Nanobody substitutions against a glutaredoxin domain

A phenylalanine projects from one loop of the target, a glutaredoxin domain-containing protein from Bacillaceae, offering a flat, nonpolar ring to a nanobody binder. Every structure and binding outcome described here comes from computational prediction, not measurement.

Target sequence: MEQLTLYTITSCIECGKIKSYLNKKEIPFEEINLFEQPNKQQELLNYTGDSIVPTIIHMGKVLEIGDL

Starting nanobody: EVQLVESGGGLVQPGGSLRLSCAASGVISPVVGVGWFRQAPGKGREFVATHLRSYDIDRTNYADSVKGRFTISRDNAGNSVYLQMNSLRAEDTAVYYCLFWAGDADNPGRIRAYWGQGTQVTVSS

A model of the two together, with the target as the first chain:
């Protein structure tokens, strides 16, 4: 089963809220911080056609928090 | 509407210097970071430099290929970013793009990456 991937950036309010939610629900995820891994910007653009964080990807698809 | 306009590109000989500028308008708070990427012909877009400055974080990163030669900076107002390029080499030839990570107008609290249209830098004898 593939783990959730959460794209974030430092000092992002909504990124912090989603991380807190996932941790409280004990849902495992991998975080990709775009300041730490700047070349990962292209992955986010490929999945969404945009460059907005936070974004959750699972099995190659964008998930909304309501799906969890 | 957010607009990023790069300037300062041009033709320069090896060993020369250029200073790139990027002016942002319509950017929505917060601006959490800025950066420069470049794309050589037939290549993918490559990270050059980033500057993260927010609440209690002030951090600058450079690609290994440009360390010691390139310097990123910002003006005090935070709506302009610069790239000083010294000791230029042929492999630095590329279109240079600036990037702002800033607030999204439609979804407050989310951050969007805004890209410029690019400025050409050519290093050739």

Residues are numbered sequentially along each chain, not by an antibody scheme. At the start, binder Val32, Leu52 and Trp101 surround that ring, target Phe35, while the binder's CDR3 loop forms backbone hydrogen bonds with target Glu14, Ser51 and Val53. Each candidate is made from the best design so far, called the current lead, and all substitutions are in the binder.

1. Relative to the starting design, Leu52→Trp is predicted to bind better. In CDR2, tryptophan meets the same target residues as leucine, Thr10 and Phe35, and its broad ring probably covers them more fully. The gain comes despite losing binder Arg59's salt bridge to target Glu36 and framework contacts with target Pro38 and Asn39. This candidate becomes the current lead.

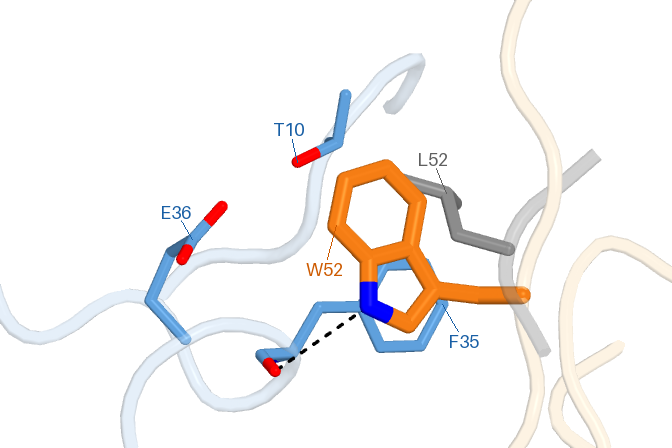
Leu52→Trp beside target Thr10, Phe35 and Glu36, with the old side chain gray, the new one orange and target residues blue. Each close-up shows one of several predicted models, with close polar atoms joined by dashes; only those that persist from model to model count as bonds in the text.

2. With Arg110→Lys + Ile111→Tyr in place, the modelled binder appears to outbind the current lead. In CDR3, Lys110 keeps arginine's positive charge and its contacts with target Glu14 and Ile52, and adds Pro54. Tyr111, like isoleucine, lies against target Ile9 and Cys12 and bonds backbone to backbone with Val53. Binder Trp101 also reaches Val53. Fuller nonpolar packing may explain the gain, though neither substitution can be credited alone. Both are carried forward.

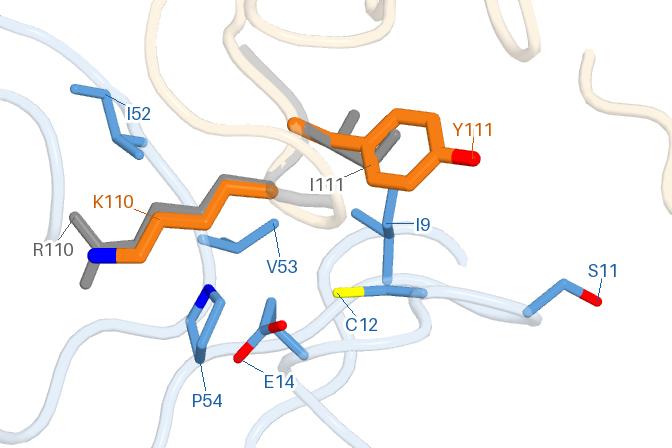
Arg110→Lys + Ile111→Tyr near target Ile9, Cys12, Glu14, Ile52, Val53 and Pro54.

3. With Leu99→Arg + Lys110→Pro, predicted binding weakens sharply. No reliable bound arrangement emerges for these CDR3 substitutions. Leu99 only grazes target Gln41, whereas Lys110 lies along target Glu14, Ile52 and Pro54. Arginine may put a charge where it is poorly accommodated, or proline may distort the hydrogen-bonded loop. The lead is unchanged.

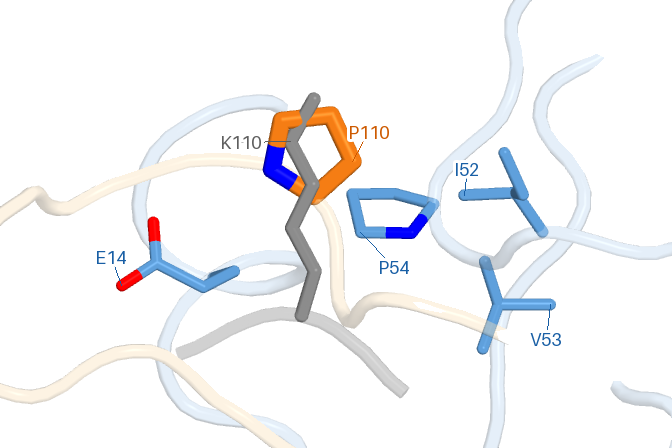
Lys110→Pro with target Glu14, Ile52, Val53 and Pro54.

4. Relative to the current lead, Lys110→Tyr is expected to bind about the same. Tyrosine touches the same target Glu14, Ile52 and Pro54, suggesting that this position needs no positive charge despite the nearby glutamate. The lead keeps lysine.

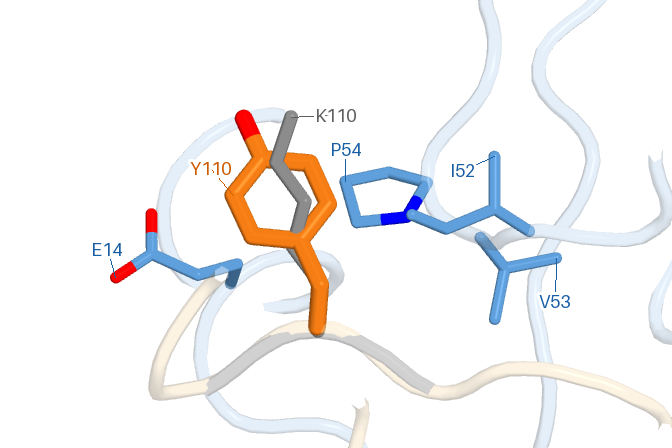
Lys110→Tyr beside target Glu14, Ile52, Val53 and Pro54.

5. With Pro108→Tyr in place, the binder is predicted to match the current lead. Both side chains merely brush target Glu14, so this CDR3 position offers a ring little to cover. New contacts elsewhere, including binder Thr50 with target Pro38 and binder Leu99 with target Gln41, bring no clear benefit. Proline stays.

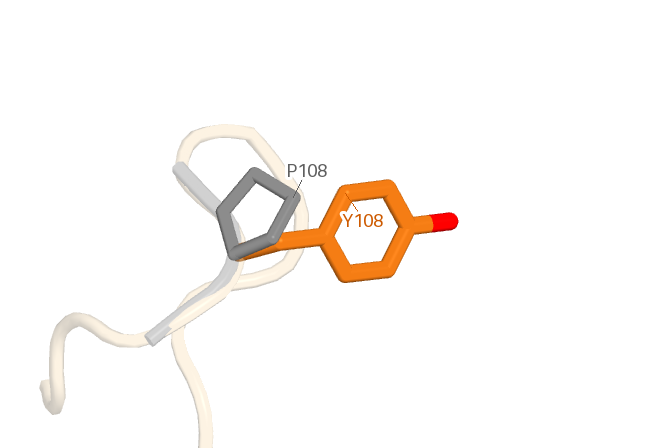
Pro108→Tyr, with no target residue close enough to be drawn.

6. With Thr50→Val + Ala113→Ser, computed binding weakens. In CDR2, Val50 trades threonine's marginal contact with target Pro38 for one with Phe35. In CDR3, Ser113 keeps a backbone bond to target Ser51 and adds side-chain hydrogen bonds to Gln41 and Ser51. However, binder Val32 leaves target Phe35, and the framework loses contacts with target Gln41 and Gln42 while gaining others. New hydrogen bonds must displace water and may not repay such losses. Neither substitution is kept.

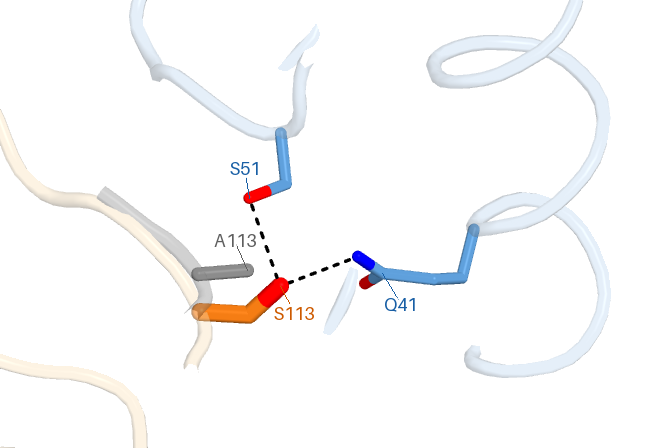
Ala113→Ser beside target Gln41 and Ser51.

7. Relative to the current lead, Trp101→Leu + Asp104→Gly is predicted to bind far worse. The pair yields no dependable model of the complex. In CDR3, Trp101 spans target Ile9, Leu34, Phe35, Ser51 and Val53, while Asp104 hardly reaches target Ile52. Leucine probably underfills that largely hydrophobic patch, although glycine could also loosen the loop. The lead stands.

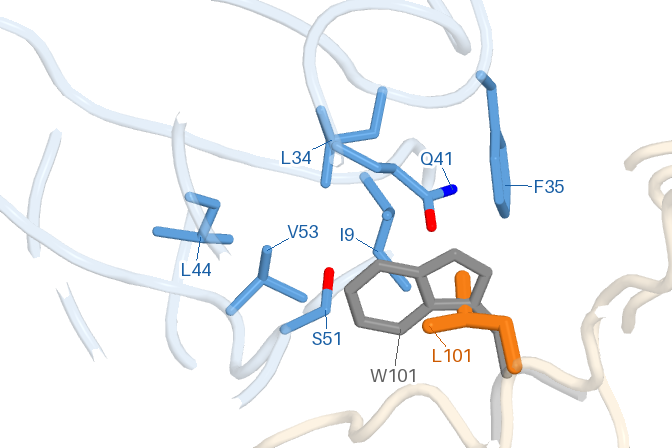
Trp101→Leu among target Ile9, Leu34, Phe35, Gln41, Ser51 and Val53.

8. With Trp101→Tyr + Lys110→Tyr in place, the modelled binder appears to underperform the current lead. Tyr110 preserves lysine's contacts and is neutral alone in candidate 4, which points to position 101. Tyr101 retains target Ile9 and Phe35 and hydrogen-bonds to Gln41 and the Ser51 backbone, but gives up Leu34 and Val53. Binder Ser54 and Ala113 also lose their bonds to target Ser11 and Ser51. A hydroxyl seems a poor exchange for tryptophan's larger surface, and the pair is dropped.

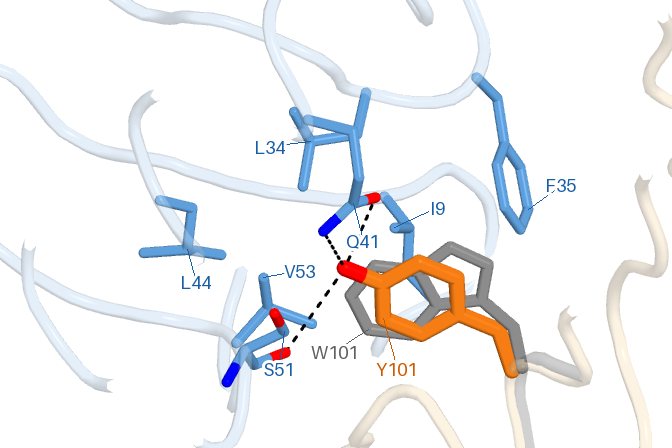
Trp101→Tyr among target Ile9, Leu34, Phe35, Gln41, Ser51 and Val53.

9. With Gly33→Leu, predicted binding holds steady. In CDR1, leucine rests against target Phe35, which glycine scarcely reaches. Binder Trp115 gains a hydrogen bond to target Ser51, but binder Trp52 and Ser54 lose theirs to target Phe35 and Ser11. The gains and losses may cancel, and glycine remains.

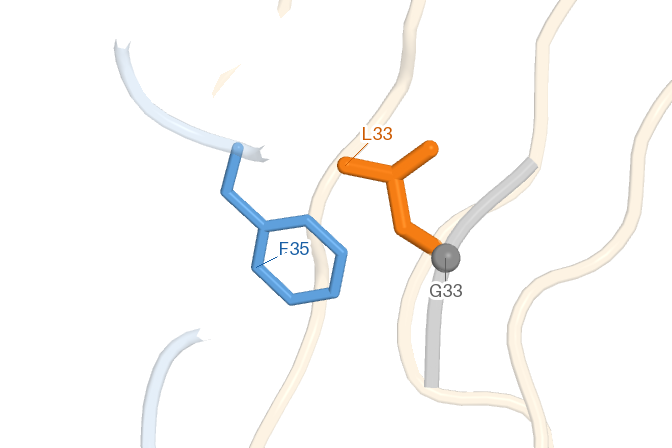
Gly33→Leu next to target Phe35.

10. Relative to the current lead, Pro108→Phe + Tyr111→Phe is expected to bind about equally well. Phe108, like proline, only skims target Glu14. Phe111 preserves the contacts with target Ile9 and Cys12 and the backbone bond to Val53, so the tyrosine hydroxyl appears dispensable. The lead does not change.

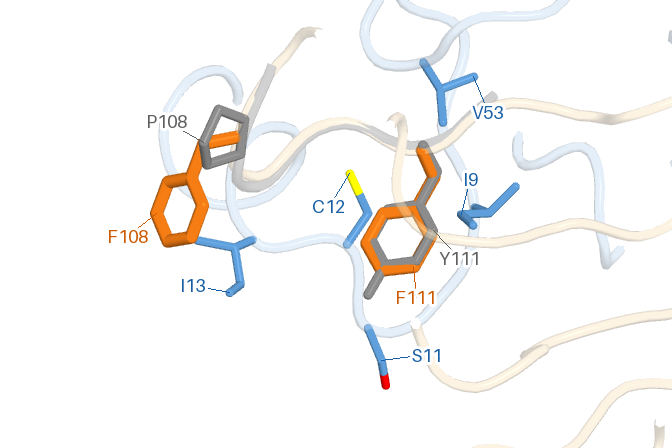
Pro108→Phe + Tyr111→Phe, with target Ile9, Ser11, Cys12, Ile13 and Val53.

11. With Gly33→Met in place, the binder is predicted to match the current lead. Flexible methionine turns glycine's faint contact with target Phe35 into a firm one. Binder Trp101 gains a hydrogen bond to target Gln41, while binder Lys110 leaves target Glu14. As with leucine, more contact with an already well-covered ring seems to add little. Glycine is retained.

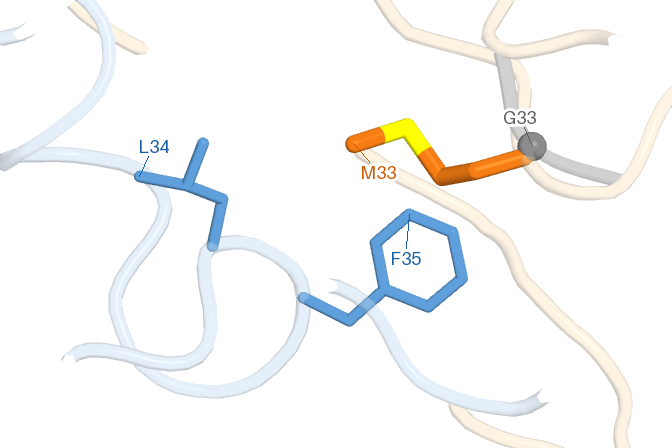
Gly33→Met next to target Leu34 and Phe35.

12. With Pro108→Gly + Ala113→Leu, modelled binding weakens. Gly108 lacks even proline's light contact with target Glu14. Leu113 keeps the backbone bond to target Ser51 and adds packing against Ile9 and Ser51, but the binder shifts. Its Val32 leaves target Phe35, and its framework trades target Gln41 and Gln42 for Phe35 and Pro38. Similar losses accompany Ser113 in candidate 6, hinting that there is little room beyond alanine, though neither substitution is tested alone. The pair is discarded.

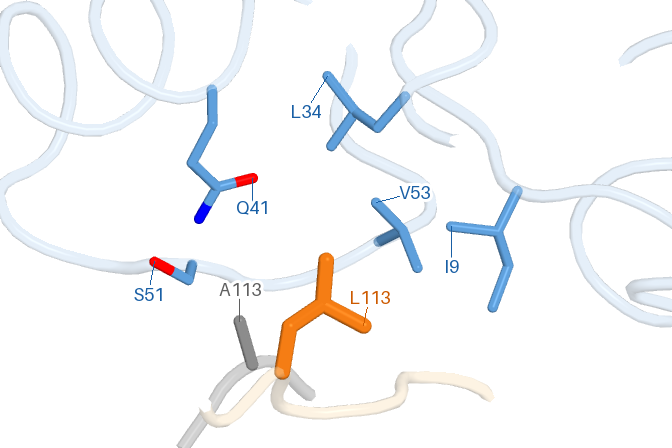
Ala113→Leu among target Ile9, Leu34, Gln41, Ser51 and Val53.

13. Relative to the current lead, Val32→Leu + Lys110→Trp is predicted to bind better. In CDR1, valine touches only target Phe35, whereas the longer leucine also reaches Ile9 and Ser11. Trp110 adds target Val53 to lysine's Glu14, Ile52 and Pro54. Elsewhere, binder Trp101 hydrogen-bonds to target Gln41, and binder Asp104 and Arg112 settle against target Ile52 and Asp50, respectively. Both substitutions plausibly bury more nonpolar surface, but their shares are unknown. This candidate becomes the current lead.

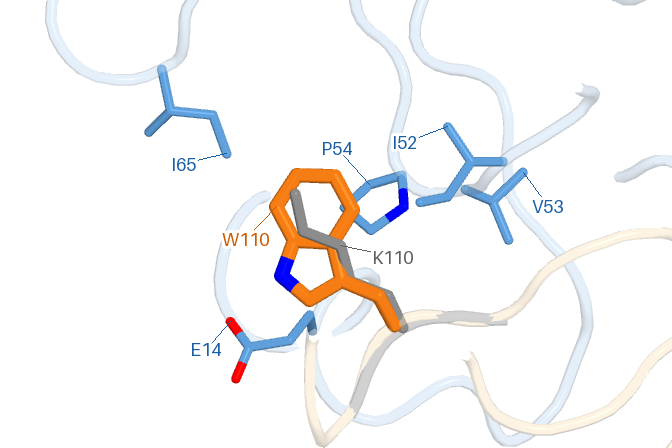
Lys110→Trp beside target Glu14, Ile52, Val53, Pro54 and Ile65.

14. With Gly109→Tyr in place, the modelled binder appears to fall far short of the current lead. This CDR3 residue keeps its backbone bond to target Glu14, and binder Trp110 loses target Val53, a small change for so large a drop. The loop may need glycine's compactness or its unusual backbone angles. Glycine stays.

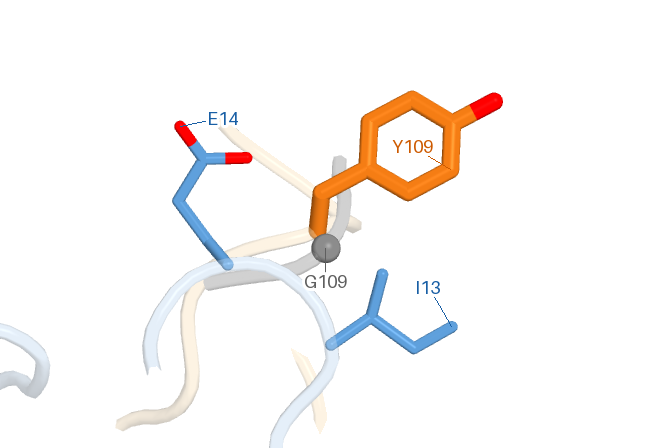
Gly109→Tyr beside target Ile13 and Glu14.

15. With Leu32→Ile + Arg112→Tyr, predicted binding weakens greatly. Isoleucine, branched closer to the backbone, keeps target Ile9 and Phe35 but misses Ser11. In CDR3, Tyr112 gives up arginine's packing and salt bridge with target Asp50 and lies against Ile52, which binder Asp104 no longer touches. The lost charge pair is a likely cost, though both substitutions may contribute. Neither is adopted.

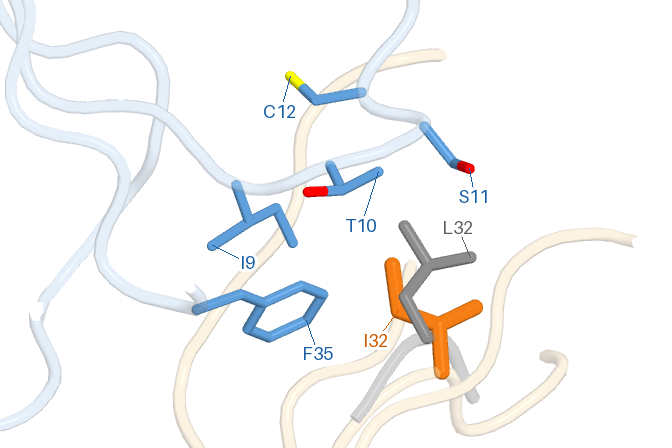
Leu32→Ile among target Ile9, Thr10, Ser11, Cys12 and Phe35.

16. Relative to the current lead, Leu32→Glu + Trp101→Tyr is expected to bind far worse. Glu32 loses target Ser11 and sets a charge against nonpolar Ile9 and Phe35, probably at a cost in lost hydration. Tyr101 keeps target Ile9, Leu34, Phe35 and the bond to Gln41, but loses Ser51 and Val53. Binder Asp104 and Arg112 also lose packing against the target. Either substitution could be responsible, and the lead is retained.

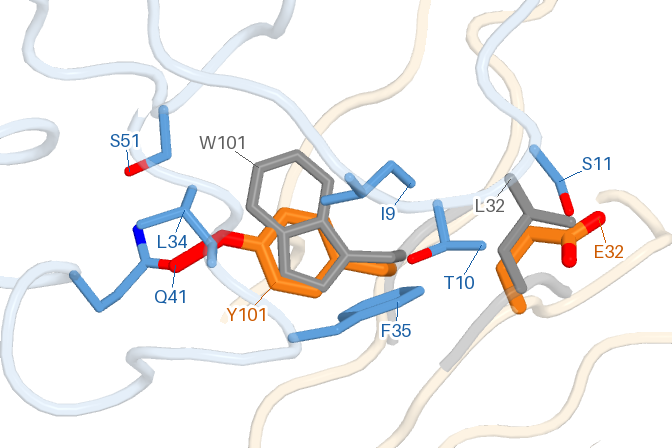
Leu32→Glu + Trp101→Tyr near target Ile9, Ser11, Leu34, Phe35, Gln41 and Ser51.

17. With Gly33→Phe + Gly109→Phe in place, the binder is predicted to underperform the current lead by a wide margin. Phe33 gains firm contact with target Phe35, but binder Leu32 loses target Ile9 and Ser11, and binder Trp52 loses its bond to the Phe35 backbone. Phe109 forfeits glycine's bond to target Glu14 and makes no lasting contact. Candidate 14 suggests that a ring at 109 could suffice for the drop, though Phe33 may also crowd its neighbours. Both glycines stay.

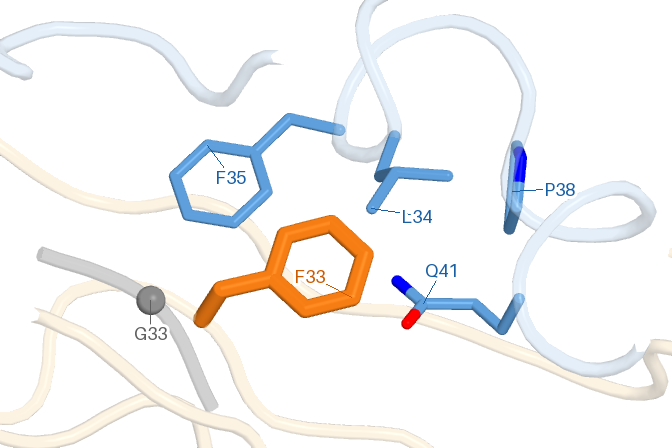
Gly33→Phe near target Leu34, Phe35, Pro38 and Gln41.

The best design overall is candidate 13, which differs from the start by Val32→Leu + Leu52→Trp + Arg110→Trp + Ile111→Tyr. It is predicted to bind far better than the starting nanobody, with a confidently modelled interface.

Final sequence: EVQLVESGGGLVQPGGSLRLSCAASGVISPVLGVGWFRQAPGKGREFVATHWRSYDIDRTNYADSVKGRFTISRDNAGNSVYLQMNSLRAEDTAVYYCLFWAGDADNPGWYRAYWGQGTQVTVSS

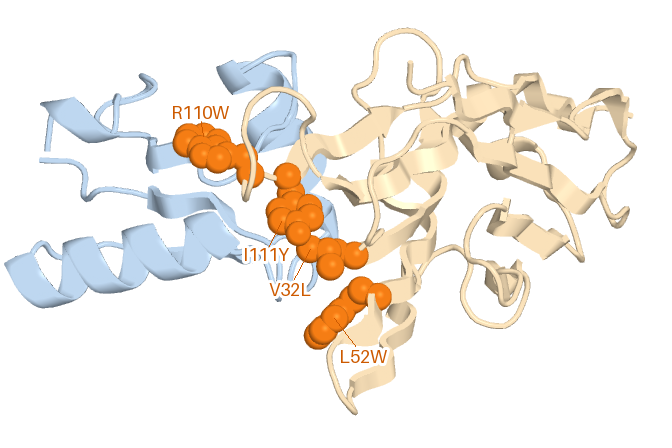
The whole final complex, with the target pale blue, the binder pale orange and side chains that differ from the start as orange spheres.

The predictions favor broad nonpolar coverage of this target's loops. Around target Ile9 and Phe35, that means tryptophan at binder positions 52 and 101 and leucine at 32. Tryptophan at 110 covers target Ile52, Val53 and Pro54, although its benefit is seen only together with Leu32. At 111, either tyrosine or phenylalanine suits target Ile9 and Cys12.

The favored polar contacts are binder Arg112's salt bridge to target Asp50 and the backbone bonds from binder Gly109, Tyr111 and Ala113 to target Glu14, Val53 and Ser51. Extra bulk at binder 33 or 108 brings no predicted gain. The clearest thing to avoid is an aromatic ring at 109. Evidence from paired substitutions also argues against shrinking Trp101, enlarging Ala113, replacing Arg112, or introducing proline at 110 or a charge at 32 or 99.